The target was a Knr4/Smi1-like domain-containing protein from Flavobacteriales.

Target sequence: MKTEITESENSITLADIQNVETEFNFTMPENLKKLYLKYNGGVVGDGYYEINSIKYGQVKIEDTIDSLQITEKHIPREYLPFASTAVGHILCIYIGNDSKKGQIYLFRYDEMEPTFYSKTLEEFFKINSIDDL

Starting binder: MKKLTKKQFLDVFRMISDLARKEAPKEQFKEKLEEMLKNLPEEVREILKKEGYSEEDIESIRKDLLEFFKRHYDEF

Co-folded model of the target and the binder:
């Protein structure tokens, strides 16, 4: 069974991603950039997960960073949010410069600590490469 | 029959999930959510009516939401 992403927002460019990186002072992992260049957000499979969009759409990465990381400070900056679950938990890719880099973590609404979710973004999608989407 | 897109379906599910989270302590969240999916909150019904869904459409949506809940129960 192949993981599908549907109902993506309008396509974006590398420059659009670079604008977000500059505005919020982070470097997006290359595999996540590849995902966004192919699918700007969207619904994963039957919809338990939704990928946040960039630039276009109602639930954007920019807004999530601003609210959860900057204003509320609930998610540390080392955890880059990129998706949510149907019940509002937040999925992040770790971007800190240590052994956790590239790993996927879940932030549940009422928990202080993230939960390890998968070793890589590709494992999260159950694929070998983003090209397989 | 009028159908929700995947994003609209998830928006409705998320709305009900948010209501359940507000109305029940953490330990009772899943039970409260299931309760609301078995008998949709009036607020949710009214939103669907305003969007043009019939009572038959709303009941079909409710059943699909409950099935989605059951399918993903262990992930909440």
């Amino acid at each position: 069974m192949k993981t599908e992403i549907t109902e993506s927002e309008n396509s974006i460019t590398l420059a659009d991603i670079q604008n977000v990186e500059t505005e919020f002072n982070f470097t997006m992992p290359e595999n996540l950039k590849k995902l966004y260049l192919k699918y700007n957000g969207g619904v994963v499979g039957d919809g338990y997960y939704e990928i946040n969009s960039i630039k276009y759409g109602q639930v954007k990465i920019e807004d999530t960073i601003d609210s959860l990381q900057i204003t509320e400070k609930h998610i540390p900056r080392e955890y880059l949010p990129f998706a949510s679950t149907a019940v509002g938990h937040i999925l992040c890719i770790y971007i800190g410069n240590d052994s956790k880099k590239g790993q996927i973590y879940l932030f549940r609404y009422d928990e202080m600590e993230p939960t390890f979710y998968s070793k890589t973004l590709e494992e999260f999608f159950k694929i070998n490469s983003i090209d397989d989407l | 029959m009028k159908k929700l897109t995947k994003k609209q379906f998830l928006d409705v599910f998320r709305m009900i999930s948010d209501l359940a989270r507000k109305e029940a302590p953490k330990e009772q969240f899943k039970e409260k959510l299931e309760e609301m999916l078995k008998n949709l909150p009036e607020e949710v019904r009214e939103i669907l009516k305003k969007e043009g869904y019939s009572e038959e459409d709303i009941e079909s949506i409710r059943k699909d939401l409950l099935e989605f809940f059951k399918r993903h129960y262990d992930e909440f």

Every structure and outcome here was predicted by computer, with binding judged from the modelled interface and never measured.

## Mutant 1: L10->V

The first mutation, L10->V, shortened a leucine in the binder's first helix that lay against target V43 and G47. The calculation favored it. Valine kept G47 and let go of V43, which did not by itself explain the gain. This mutant became the working design.

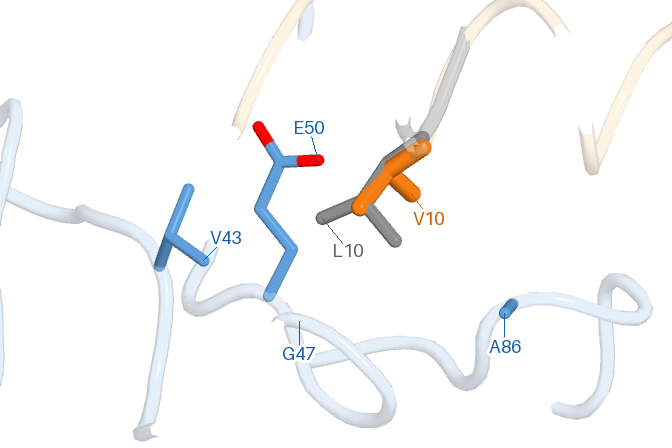
L10->V, with the old side chain in gray, the new one in orange, and target V43, G47, E50 and A86 in blue. The close-ups each come from a single predicted structure, whose polar contacts are dashed; the text counts only contacts that most of the models share.

## Mutant 2: K7->F and E75->D

K7->F replaced a helix 1 lysine that touched target E7 and V43, hydrogen-bonded to E7 and formed a salt bridge with E9. E75->D shortened a helix 4 glutamate resting on target Y48. The pair was strongly disfavored by the calculation and was dropped. F7 met target V43 and E50 but lost the salt bridge and a hydrogen bond to E7, while D75 kept its contacts. Removing a positive charge beside an acidic loop was a plausible cause, though neither mutation was tested alone.

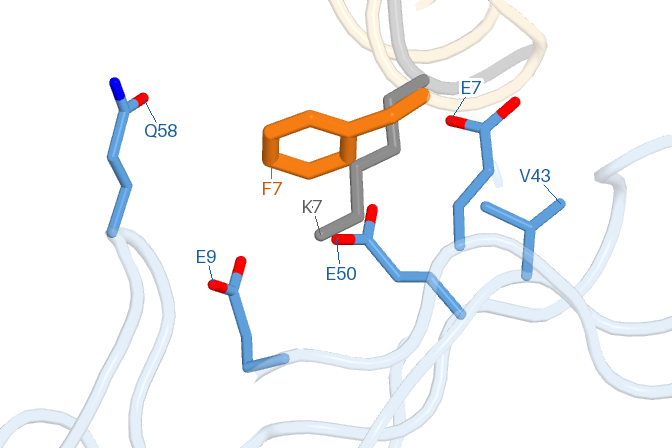
K7->F beside target E7, E9, V43 and E50.

## Mutant 3: R14->H

Further along helix 1, R14->H exchanged an arginine lying over target V87 and G88. Predicted binding hardly moved, and arginine stayed. Histidine touched target A86 and V87, so a shorter side chain apparently covered this patch about as well.

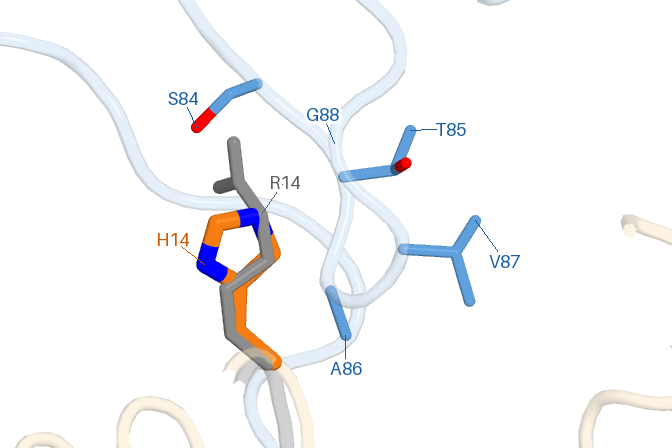
R14->H along target residues S84 to G88.

## Mutant 4: E75->Y

E75->Y put an aromatic ring where the binder's glutamate leaned on target Y48 and made a backbone hydrogen bond to it. The calculation was indifferent, and the mutation was not kept. Tyrosine preserved both interactions, suggesting that the negative charge contributed little.

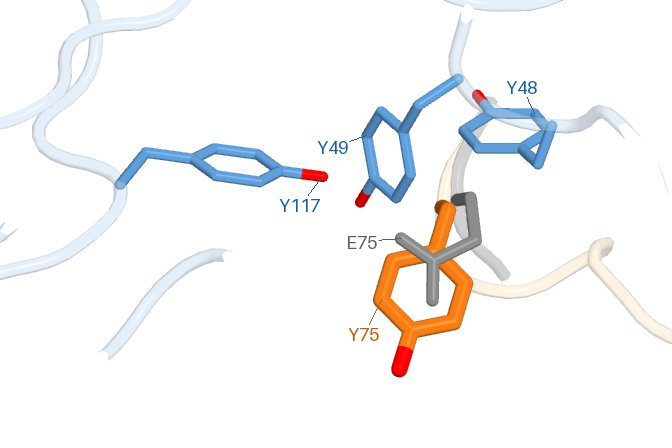
E75->Y near target Y48, Y49 and Y117.

## Mutant 5: T5->F and F29->L

T5->F enlarged a binder loop residue that only grazed target E7, and F29->L removed a helix 2 ring that sat on target V87. Together they were predicted to impair binding, and both were discarded. F5 still only brushed E7, while L29 moved over to target Y109. Either a greasy ring near an acidic loop or the lost V87 contact could have been responsible.

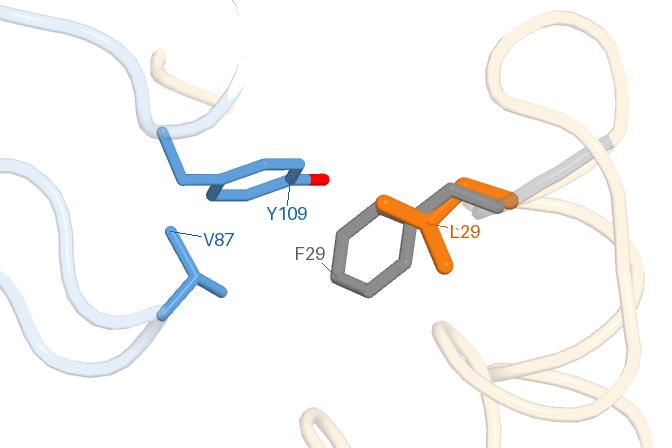
F29->L with target V87 and Y109.

## Mutant 6: R21->W

In helix 1, R21->W replaced an arginine that hydrogen-bonded to the backbone of target V87 and lay against Y109. It was computed to be roughly neutral, so the working design stood. Tryptophan kept Y109, but the hydrogen bond disappeared, as did the salt bridge from binder K26 to target E111. Neither polar link seemed essential.

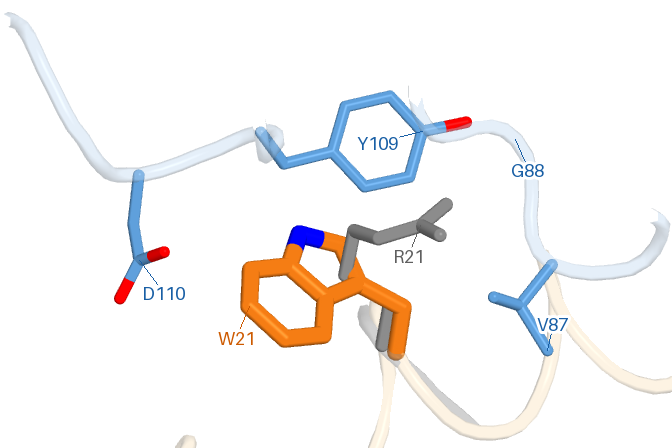
R21->W among target V87, G88, Y109 and D110.

## Mutant 7: F68->W

F68->W enlarged a helix 4 ring nestled among target D46, G47, Y48 and A86. This was computed to be highly unfavorable, and phenylalanine was retained. Tryptophan still touched G47, Y48 and A86 and hydrogen-bonded to the D46 backbone, while binder K26 lost its salt bridge to target E111. That loss had just been tolerated, so the likelier problem was a bulky indole fitting poorly, despite its new hydrogen bond.

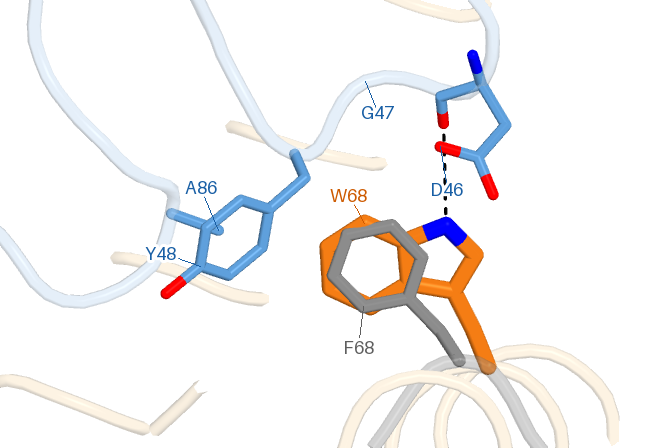
F68->W against target D46, G47, Y48 and A86.

## Mutant 8: F29->G

F29->G stripped away the helix 2 side chain that touched target V87. The calculation showed no real preference, and the mutation was set aside. Glycine made no lasting contact with the target, and binder R21 lost its hydrogen bond to V87. The ring therefore appeared to add little to the modelled interface.

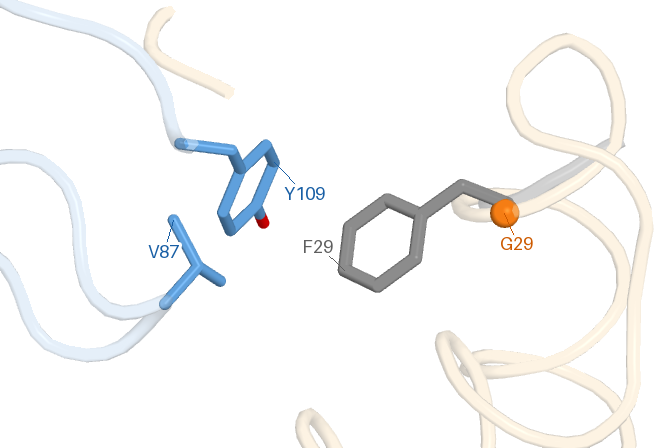
F29->G opposite target V87 and Y109.

## Mutant 9: F13->M

F13->M swapped a helix 1 ring resting on target A86 for a flexible chain. The calculation disfavored it, so F13 remained. Methionine scarcely reached A86, and an added contact between binder K6 and target E7 did not compensate. A broad, rigid ring probably covered the small alanine better.

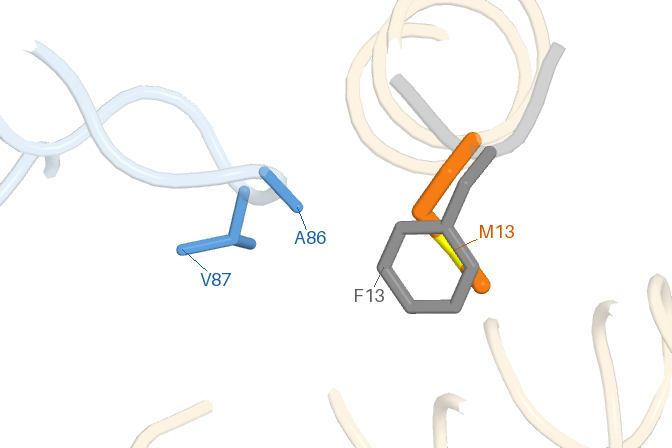
F13->M next to target A86 and V87.

## Mutant 10: E75->K and F76->I

At the binder's C-terminus, E75->K reversed the charge beside target Y48. F76->I replaced the last residue, which touched target Y48 and V87 and made a backbone hydrogen bond to R108. The pair was predicted to improve binding, and both entered the working design. K75 kept the Y48 interactions and added target Y49, while I76 held Y48 and V87 without the R108 bond. Lysine may have suited this rather acidic target, or isoleucine may have fitted better, but their effects could not be separated.

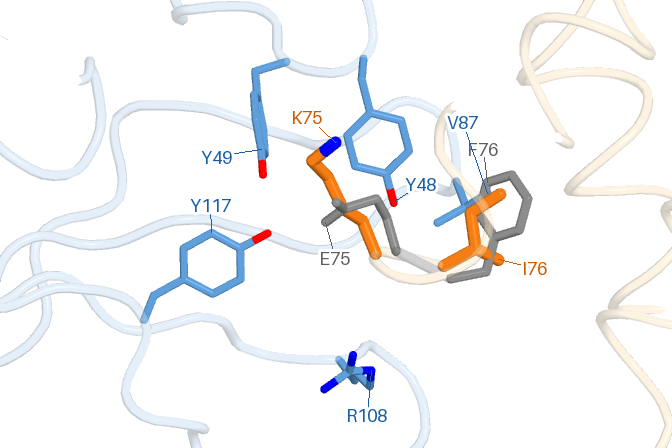
E75->K and F76->I with target Y48, Y49, V87 and R108.

## Mutant 11: T5->H and V10->L

T5->H changed the binder threonine that skimmed target E7, and V10->L restored leucine where valine touched target G47. Predicted binding stayed about level, and neither was adopted. H5 had no stable contact, and L10 regained target V43. Binder K7 switched its salt bridge from target E9 to E50, binder F13 reached target V87, and binder K7 and K75 lost backbone hydrogen bonds. Valine's earlier advantage was not evident, perhaps masked by H5 or the altered C-terminus.

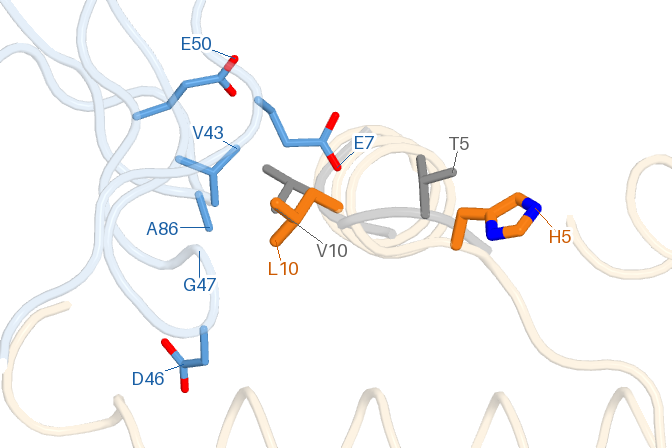
T5->H and V10->L near target E7, V43, G47 and E50.

## Mutant 12: R21->A and F29->L

R21->A trimmed the binder arginine on target Y109, while F29->L replaced the ring on target V87. The combination was neither favored nor disfavored by the calculation, leaving the working design unchanged. A21 fell out of contact, and L29 settled against Y109. Leucine may have filled in for arginine, or both positions may simply have mattered little.

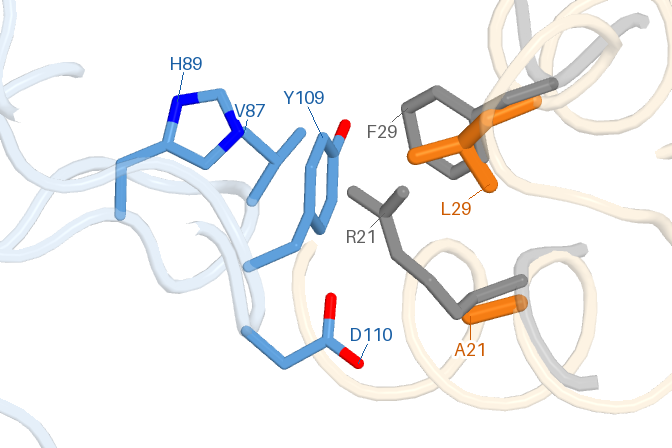
R21->A and F29->L beside target V87, H89, Y109 and D110.

## Mutant 13: V10->H

V10->H introduced a polar ring where the binder's valine touched only target G47. It was computed to be favorable and was carried forward. Histidine hydrogen-bonded to the G47 backbone and lay against target E50 and A86. Nearby, binder T5 gained a hydrogen bond to target E7, binder K7 traded target E9 for E50, and binder F13 reached target V87. The likely advantage was a side chain that both filled space and satisfied a backbone polar group, which neither valine nor leucine could do.

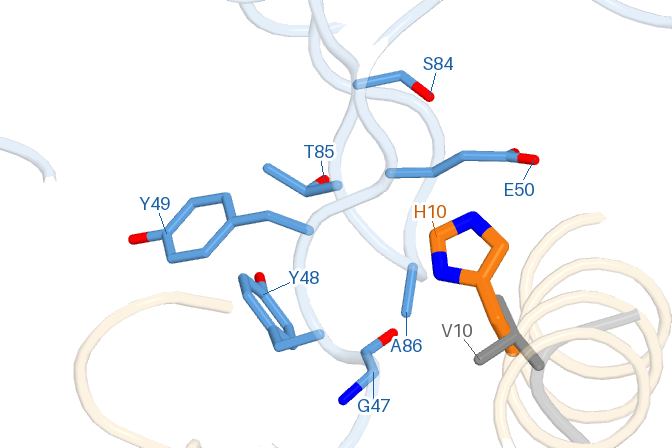
V10->H among target G47, Y48, E50 and A86.

## Mutant 14: F13->I and H72->I

F13->I replaced the binder ring covering target A86 and V87. H72->I removed a helix 4 histidine that touched target D46 and Y48 and hydrogen-bonded to D46. The pair was predicted to impair binding severely and was rejected. I13 kept only V87, and I72 only Y48. The binder shifted, its K6 losing a hydrogen bond to target G45 and its R14 leaving target A86 and V87. Uncovering A86 and breaking the D46 bond could each have contributed.

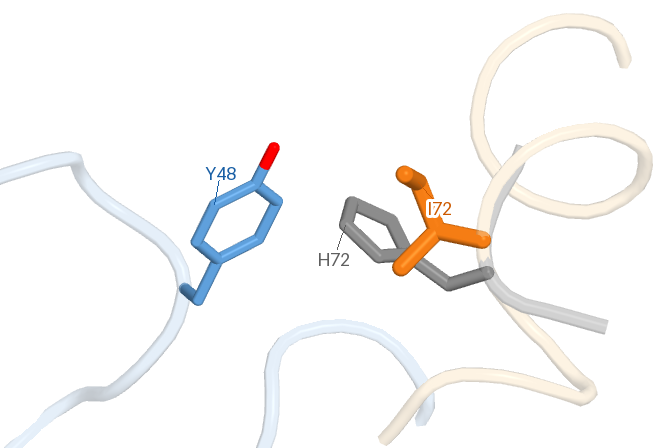
H72->I beside target Y48, with the old binder laid onto the new pose.

## Mutant 15: K75->I

K75->I placed a branched hydrophobic residue where the binder's lysine lay along target Y48. The calculation disfavored it heavily, and lysine stayed. Isoleucine left Y48 and only grazed target R108. The binder again changed position, losing hydrogen bonds from its K6 to target E7 and G45. Since glutamate and tyrosine had both maintained the Y48 contact, branching close to the backbone may have mattered more than the missing charge.

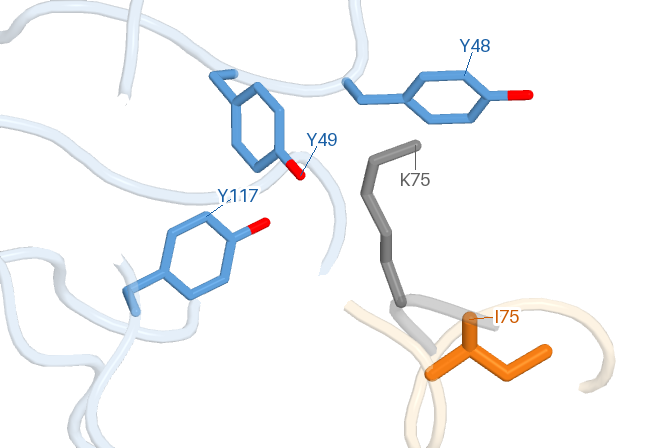
K75->I near target Y48, Y49 and Y117.

## Mutant 16: S17->A and R71->A

S17->A removed a helix 1 hydroxyl beside target V87, and R71->A cut back a helix 4 arginine paired with target D46. The computed effect was negligible, and neither was kept. A17 still touched V87, whereas A71 no longer reached the target. The salt bridge appeared dispensable, unless a gain at position 17 had offset its loss.

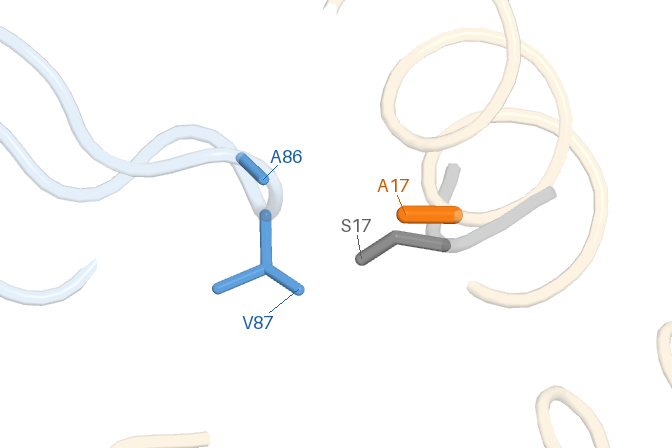
S17->A with target A86 and V87.

## Mutant 17: I76->L

I76->L reshaped the binder's terminal residue, which touched target Y48 and V87 and had recovered its backbone hydrogen bond to R108. The calculation rated the two about equally, so isoleucine remained. Leucine reproduced all these contacts, suggesting that the exact branching was unimportant here.

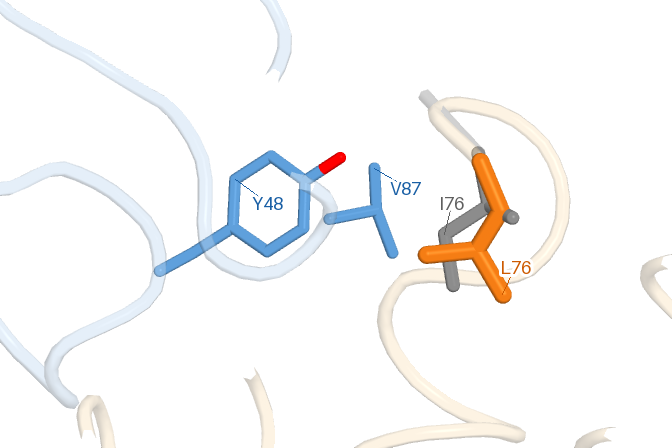
I76->L against target Y48 and V87.

## Mutant 18: R21->W

R21->W returned in the newer working design, again replacing an arginine that touched target Y109 and bonded to the V87 backbone. Predicted binding was essentially unchanged, and arginine was retained. Tryptophan kept Y109 without the hydrogen bond, and binder K26 lost its bridge to target E111. Binder S17 and F29 gained contacts with Y109, possibly balancing those losses.

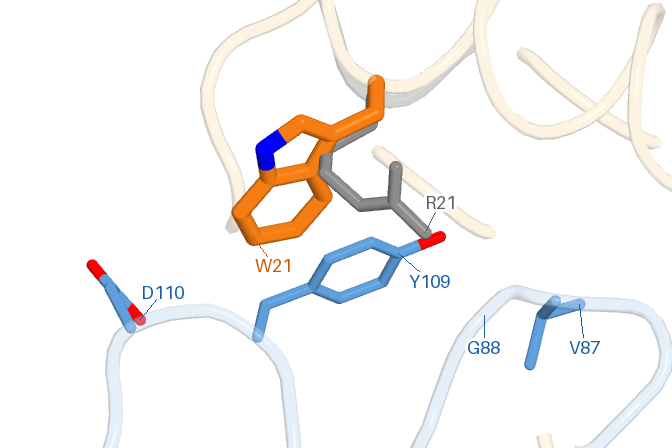
R21->W beside target V87, G88, Y109 and D110.

## Mutant 19: F29->L

F29->L, this time alone, replaced the binder ring on target V87. It was computed to be about neutral and was not adopted. Leucine moved to target Y109, while binder R21 and I76 lost their hydrogen bonds to target V87 and R108, respectively. This tolerance pointed toward T5->F as the trouble in mutant 5, although the surrounding sequence had since changed.

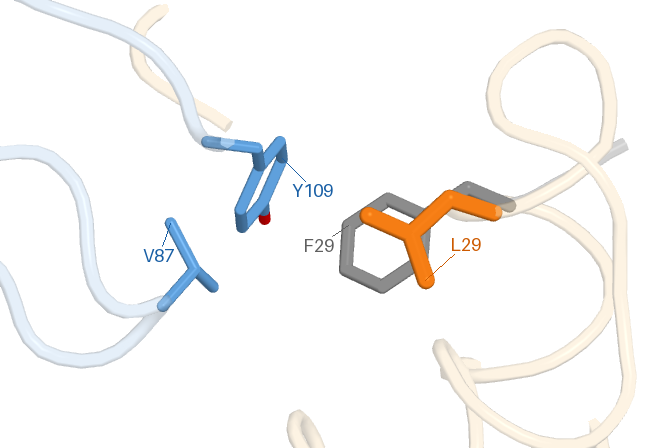
F29->L near target V87 and Y109.

## The final design and what the predictions favored

The best design was mutant 13, which differed from the start by L10->H, E75->K and F76->I. The calculation favored it by a wide margin over the starting binder, and its interface was predicted with confidence.

Final binder: MKKLTKKQFHDVFRMISDLARKEAPKEQFKEKLEEMLKNLPEEVREILKKEGYSEEDIESIRKDLLEFFKRHYDKI

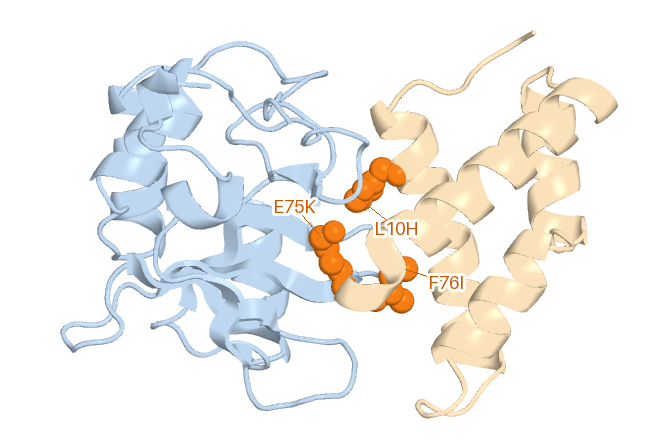
The final complex, with the target in pale blue, the binder in pale orange and the side chains that differ from the start as orange spheres.

The predictions favored a binder whose first and fourth helices covered target D46 to E50 and the hydrophobic A86 and V87. On helix 1, they preferred histidine at position 10, bonded to the target G47 backbone, and phenylalanine at 13 over target A86. Lysine at 7 probably suited the target's nearby glutamates. On helix 4, they preferred phenylalanine at 68 and a side chain at 75, such as lysine, able to lie along target Y48, followed by isoleucine or leucine at 76. Histidine at 72 probably helped through target D46, though it, like binder K7, was changed only alongside another mutation.

Binder positions 14, 17, 21, 29 and 71 tolerated the substitutions tried, with no predicted gain. The changes to avoid, by these calculations, were tryptophan at 68, methionine at 13 and isoleucine at 75, along with the pairs K7->F with E75->D, F13->I with H72->I, and T5->F with F29->L.